# Editing a nanobody against a Streptomyces acyl carrier protein

The nanobody covered a surface near the N-terminus of a Streptomyces acyl carrier protein: the opening loop, a helix with exposed hydrophobic side chains, and an acidic stretch just beyond it. All structures and binding effects described here were predicted by a model, and none was measured in a laboratory.

Target sequence: MASPALTREFVEQFVLAELVRLGAEESEIGSGAALEDLGLDSLDMTELGTAVKRHLGVEVRPRDFEDVVVVQDALDVVHGRAGL

Starting nanobody: EVQLVESGGGLVQPGGSLRLSCAASGFTFSKYFMSWVRQAPGKGLEWVATISPTGSLIYYVDSVKGRFTISRDNAKKSLYLQMNSLRAEDTAVYYCARGIYYDGSGYSLEYFEHRGQGTLVTVSS

Residues are numbered sequentially along each chain, without an antibody numbering scheme. Initially, the binder's framework and CDR3 lay against target P4, F10 and their neighbours, CDR1 met target A17 and V20, and CDR2 surrounded target E26. Each step edited the incumbent, the best binder design so far, and was judged against it.

## Step 1: T54K

Binder T54, in CDR2, rested against target E26 and made backbone and side-chain hydrogen bonds to it. With lysine there, the design came out far behind in the prediction. K54 formed a salt bridge with target E25 but lost the side-chain bond to E26. The pose shifted, and binder W47 left target P4, E9 and F10, which probably outweighed the new charge pair.

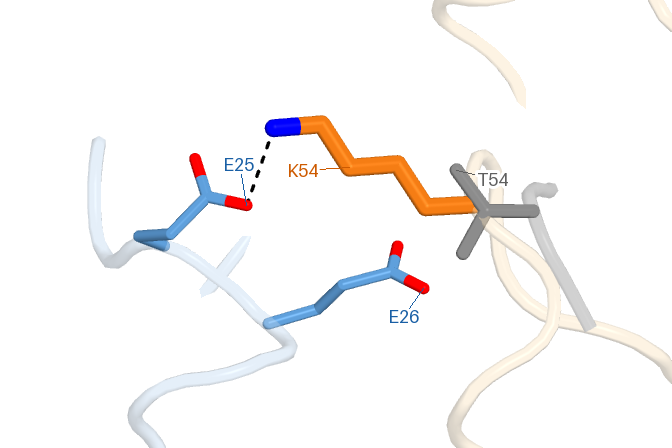
T54K beside target E25 and E26, with the old side chain gray, the new one orange and target residues blue. The close-ups each come from a single predicted structure, whose polar contacts are dashed; the discussion ignores those that don't recur across predictions.

## Step 2: F33W and S56D

Binder F33 covered target A17 and V20, while binder S56 hydrogen-bonded to target E26. The prediction put this pair far behind. No reliable pose emerged, so crowding by tryptophan and repulsion between aspartate and the acidic stretch were only possible explanations.

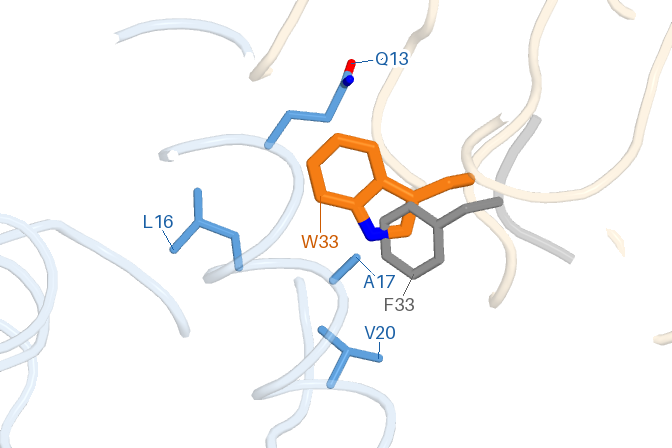
F33W with target Q13, L16, A17 and V20.

## Step 3: Y59L and S108T

In the binder's CDR2, Y59 lay against target Q13 and L16; in its CDR3, S108 grazed target H55. This variant came out ahead in the prediction and became the incumbent, carrying both edits forward.

Both new residues kept the same partners. Binder S56 and D62 gained packing against target S27 and E9, respectively, while binder T50 and L57 lost some of theirs. Leucine may have fitted the helix more neatly, but neither edit was tested alone.

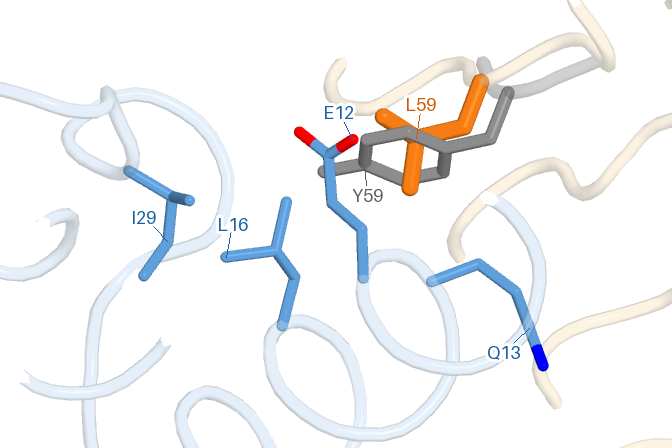
Y59L among target E12, Q13, L16 and I29.

## Step 4: F112G

The ring of binder F112, in CDR3, sat against target P4. Replacing it with glycine left the design far behind in the prediction. The binder could not be placed with confidence, plausibly because glycine removed a hydrophobic support and loosened the loop.

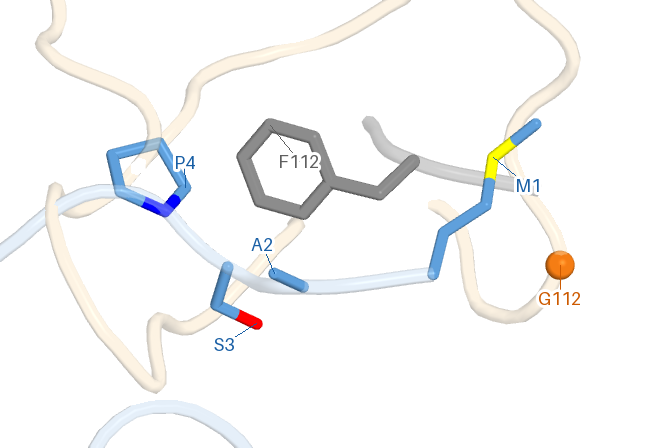
F112G laid onto the earlier design's pose, near target M1, A2, S3 and P4.

## Step 5: T54N and I100V

Binder T54 hydrogen-bonded to target E26, and binder I100 contacted target F14, E18 and R21. The pair finished about level in the prediction, so the incumbent stayed. N54 kept the backbone bond, and V100 met target A17 and R21. Binder S56 switched its hydrogen bond from target E26 to the backbone of target S27. Gains and losses may have balanced.

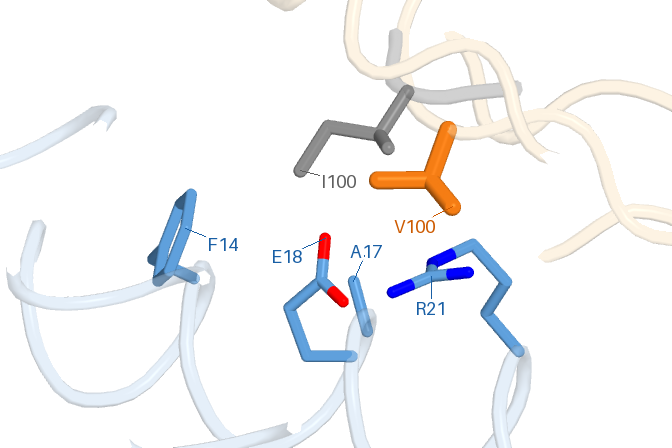
I100V with target F14, A17, E18 and R21.

## Step 6: P53Y and T54R

Binder P53 only brushed target E26, which the adjacent T54 held by hydrogen bonds. In the prediction, the variant fell far behind. It had no dependable pose; losing proline's rigidity while adding two large side chains may have distorted CDR2.

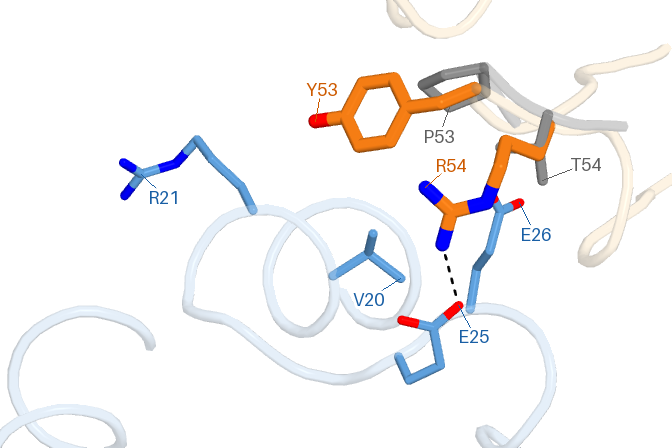
P53Y and T54R near target V20, R21, E25 and E26.

## Step 7: Y101D

Binder Y101, in CDR3, made glancing contact with target R21. Aspartate came out ahead in the prediction, and this design became the incumbent. D101 also only skimmed R21, so the contacts did not explain the gain. Longer-range attraction between the carboxylate and arginine was one possibility.

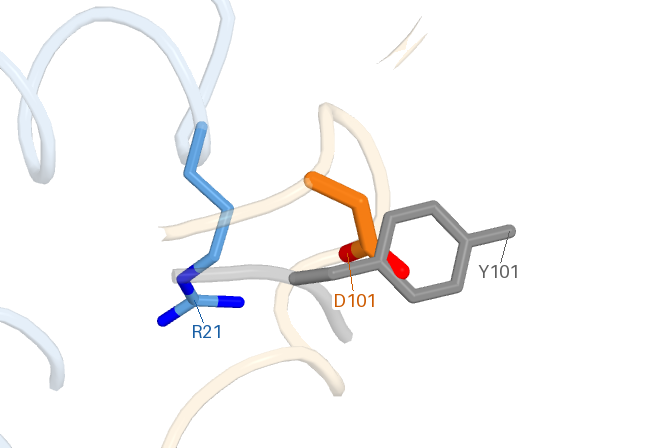
Y101D beside target R21.

## Step 8: T54K and D101Y

These edits replaced binder T54, bonded to target E26, and reverted binder D101, at the fringe of target R21. Together they landed far behind in the prediction. K54 again traded its side-chain hydrogen bond for a salt bridge to target E25, while Y101 grazed target F10 and Q13. Undoing the previous gain probably contributed.

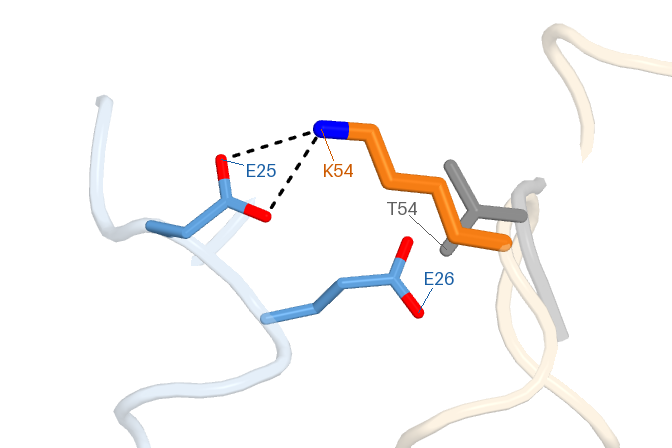
T54K with target E25 and E26.

## Step 9: L57F and G104Y

Binder L57 nestled against target L16 and I29, and binder G104 scarcely reached target R21. The prediction placed the variant far behind the incumbent. F57 kept only L16, and Y104 found no consistent partner. Binder L59 moved from target L16 to E12, suggesting that the new ring at 57 displaced it from a hydrophobic patch.

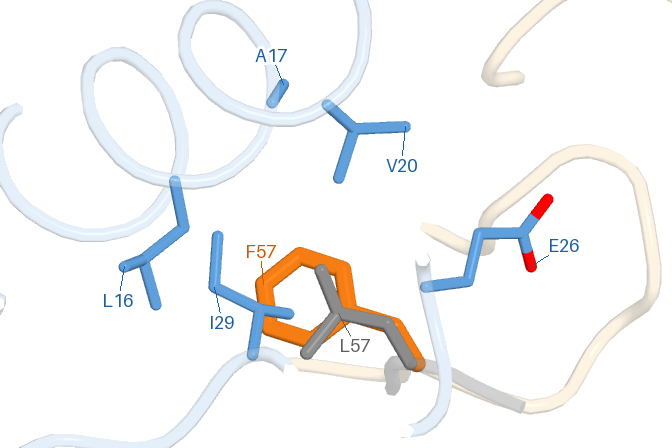
L57F among target L16, A17, V20, E26 and I29.

## Step 10: F33L and P53N

Binder F33 lay over target A17 and V20, with binder P53 lightly touching target E26. This pair came out far behind in the prediction. L33 retained both partners and N53 gained a backbone hydrogen bond to E26, but binder I100 lost target R21. A smaller hydrophobic surface or a looser loop could have been responsible.

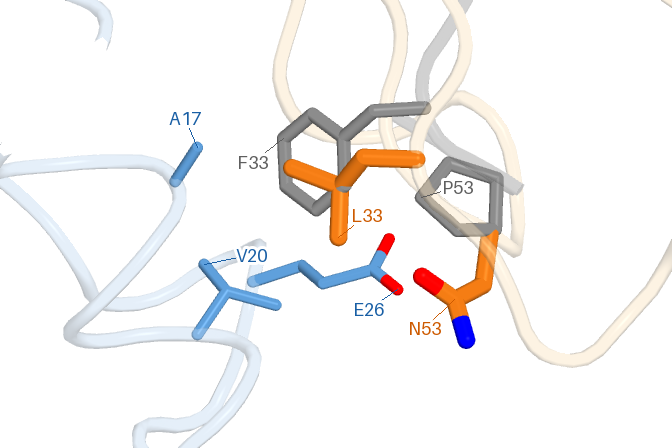
F33L and P53N with target A17, V20 and E26.

## Step 11: T54N and S56T

Binder T54 and S56 both hydrogen-bonded to target E26, and S56 also touched target S27. The prediction showed little change, and the incumbent remained. N54 preserved the backbone bond, while T56 bonded to the backbone of S27. Small polar residues seemed able to rearrange this network at little cost.

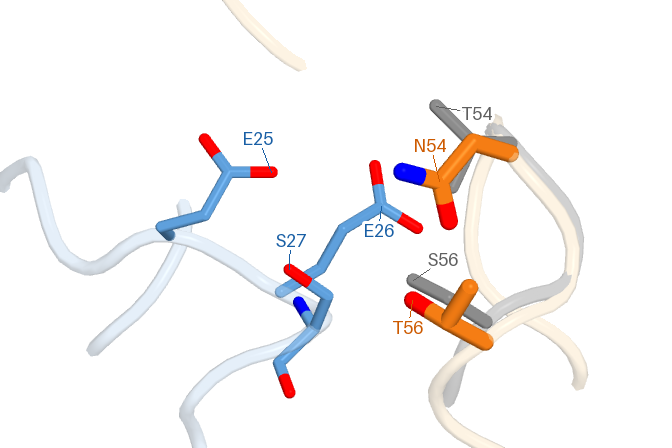
T54N and S56T beside target E25, E26 and S27.

## Step 12: L57W

Binder L57 occupied the patch formed by target L16 and I29. Tryptophan put the design far behind in the prediction. W57 reached both residues, yet binder L59 again slid from target L16 to E12, and binder S56 and D62 lost their packing. This single edit suggested that bulk here disturbed the surrounding interface.

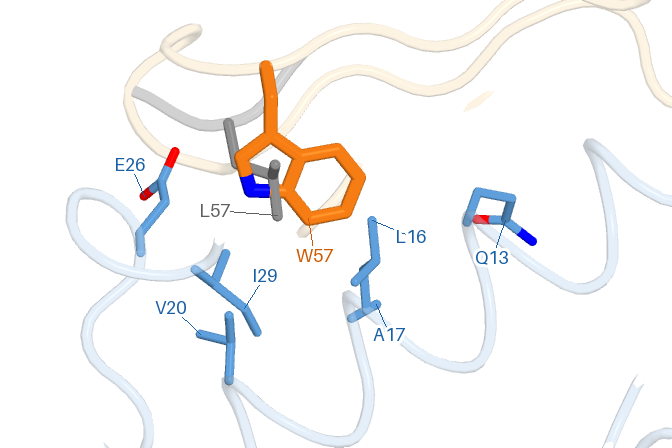
L57W with target Q13, L16, A17, V20, E26 and I29.

## Step 13: L57I

The same binder leucine, against target L16 and I29, became its isomer isoleucine. The result was roughly even in the prediction and was not kept. I57 contacted target E26 and I29. Binder L59 again left target L16, so that movement alone could not explain the aromatic variants' losses. Here, new packing of binder T50 against target Q13 and a salt bridge from binder K65 to target E9 may have compensated.

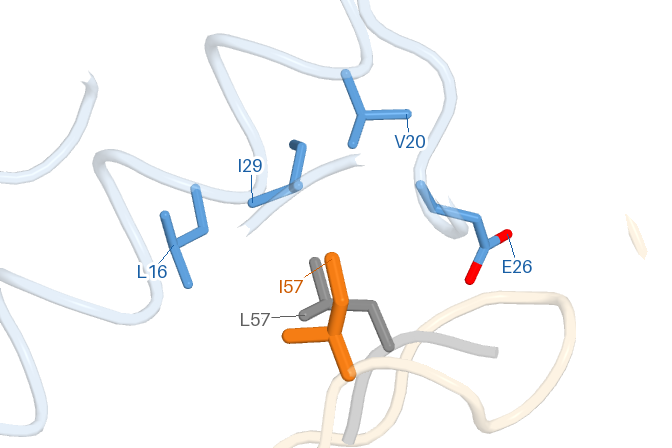
L57I among target L16, V20, E26 and I29.

## Step 14: F33W and T54K

Binder F33 contacted target A17 and V20, while binder T54 held target E26. The combination came out behind in the prediction. W33 additionally reached target L16, and K54 paired with target E25, but binder L45 lost its backbone hydrogen bond to target A5. The larger ring may have nudged the framework out of position.

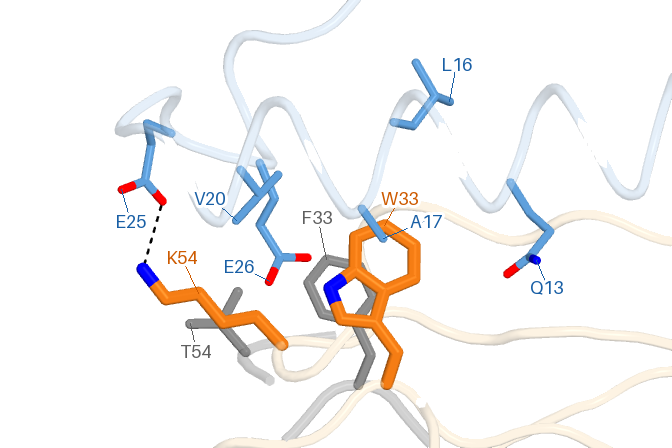
F33W and T54K with target L16, A17, V20, E25 and E26.

## Step 15: L57F and I100L

Binder L57 leaned on target L16 and I29, and binder I100 on target A17 and R21. The edited design trailed far behind in the prediction. F57 kept both partners, whereas L100 kept only R21. Binder L59 lost target L16, and binder S56 lost target S27. The resemblance to L57W pointed toward aromatic bulk, without isolating it.

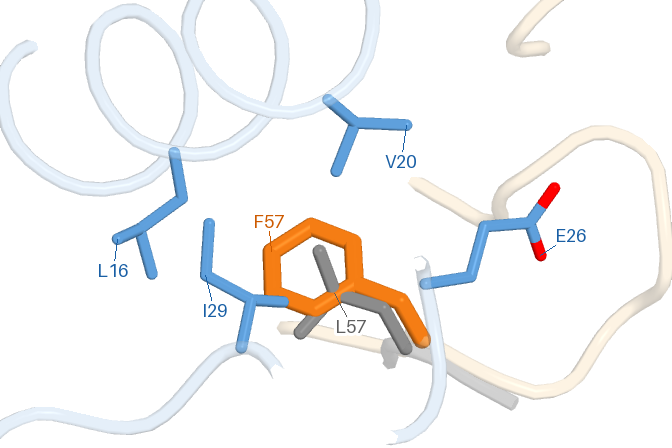
L57F beside target L16, V20, E26 and I29.

## Step 16: T54K and I100L

Before these edits, binder T54 bonded to target E26 and binder I100 touched target A17 and R21. The prediction had the variant about level, leaving the incumbent in place. L100 merely brushed target E18. K54 formed its salt bridge to target E25, and binder G55 and S56 added backbone bonds to target E26, perhaps offsetting the losses. Tolerance of I100L here strengthened the suspicion against L57F.

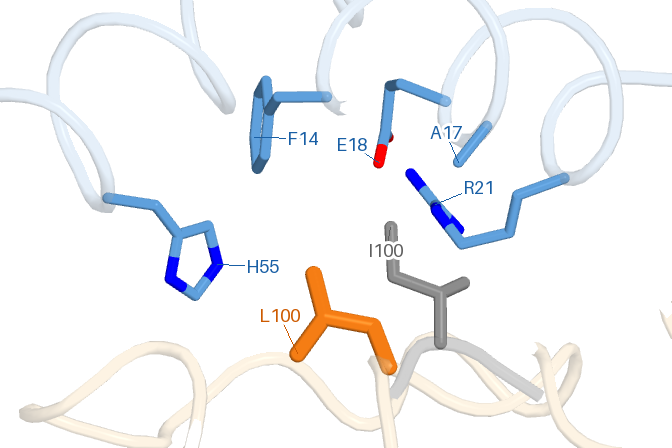
I100L with target F14, A17, E18, R21 and H55.

## Step 17: G55R

Binder G55 had only marginal contact with target E26. Arginine came out neither ahead nor behind in the prediction and was not adopted. Elsewhere, binder E110 gained contact with target A2. R55 itself formed no salt bridge, which probably limited the value of its charge.

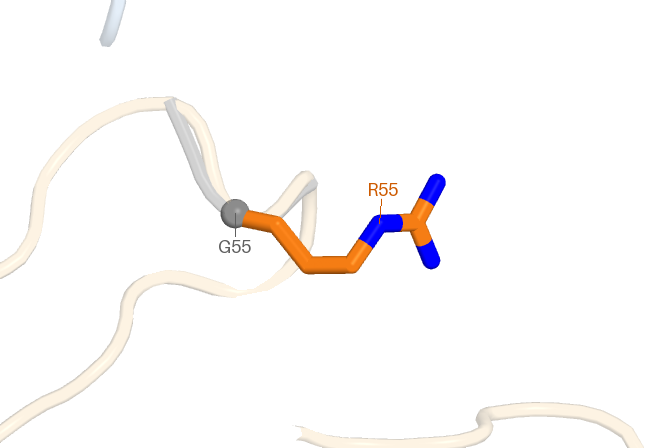
G55R, with no target residue close enough to be drawn.

## Step 18: T54K

Binder T54, still hydrogen-bonded to target E26, was changed alone to lysine. This time the prediction was essentially a tie, and the incumbent stood. K54 paired with target E25, while binder G55 and S56 gained backbone bonds to target E26.

Binder W47 kept the contacts it had lost in step 1, suggesting that lysine's effect depended on the surrounding sequence. This variant also differed from that of step 8 only at binder position 101, supporting the value of aspartate there.

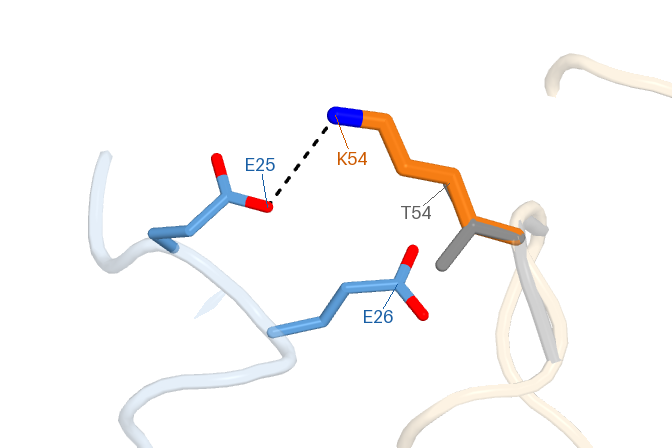
T54K next to target E25 and E26.

## The resulting design and what the target wants

The best design overall: EVQLVESGGGLVQPGGSLRLSCAASGFTFSKYFMSWVRQAPGKGLEWVATISPTGSLILYVDSVKGRFTISRDNAKKSLYLQMNSLRAEDTAVYYCARGIDYDGSGYTLEYFEHRGQGTLVTVSS

It carried Y59L, S108T and Y101D, had a confidently modelled interface, and came out far ahead of the starting nanobody in the prediction.

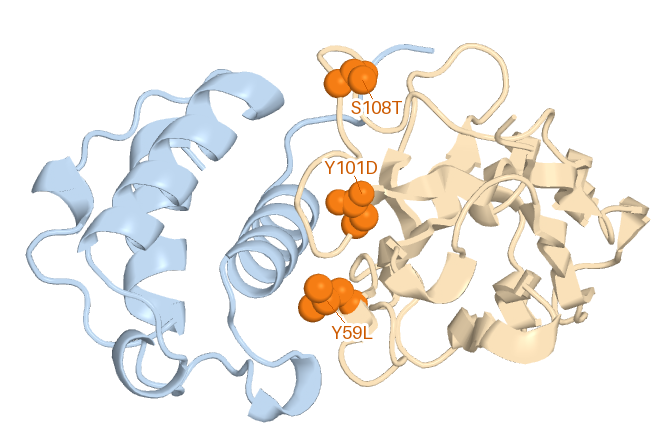
The whole final complex, with the target pale blue, the binder pale orange and side chains that differ from the start as orange spheres.

The predictions favored hydrophobic coverage of the target's opening loop and helix. Binder L45, W47, Y111 and F112 together covered target P4, F10, Q13 and F14, and binder T50 and Y111 hydrogen-bonded to target Q13. Of these positions only F112 was edited, and removing its side chain was strongly disfavored. Farther along, the preferred binder had phenylalanine at 33 over target A17 and V20, leucine or isoleucine at 57 against target I29, and leucine at 59, which was only tested alongside T108. Binder position 100 accepted several aliphatic residues.

Around target E26, the predictions favored keeping small hydrogen-bonding side chains at binder 52, 54 and 56. Near target R21, they preferred aspartate to tyrosine at binder 101. They argued against aromatic residues at binder 57 and, from paired edits, against replacing binder F33 or P53. Extra positive charge in CDR2 never improved predicted binding, even when it formed a salt bridge with the acidic stretch.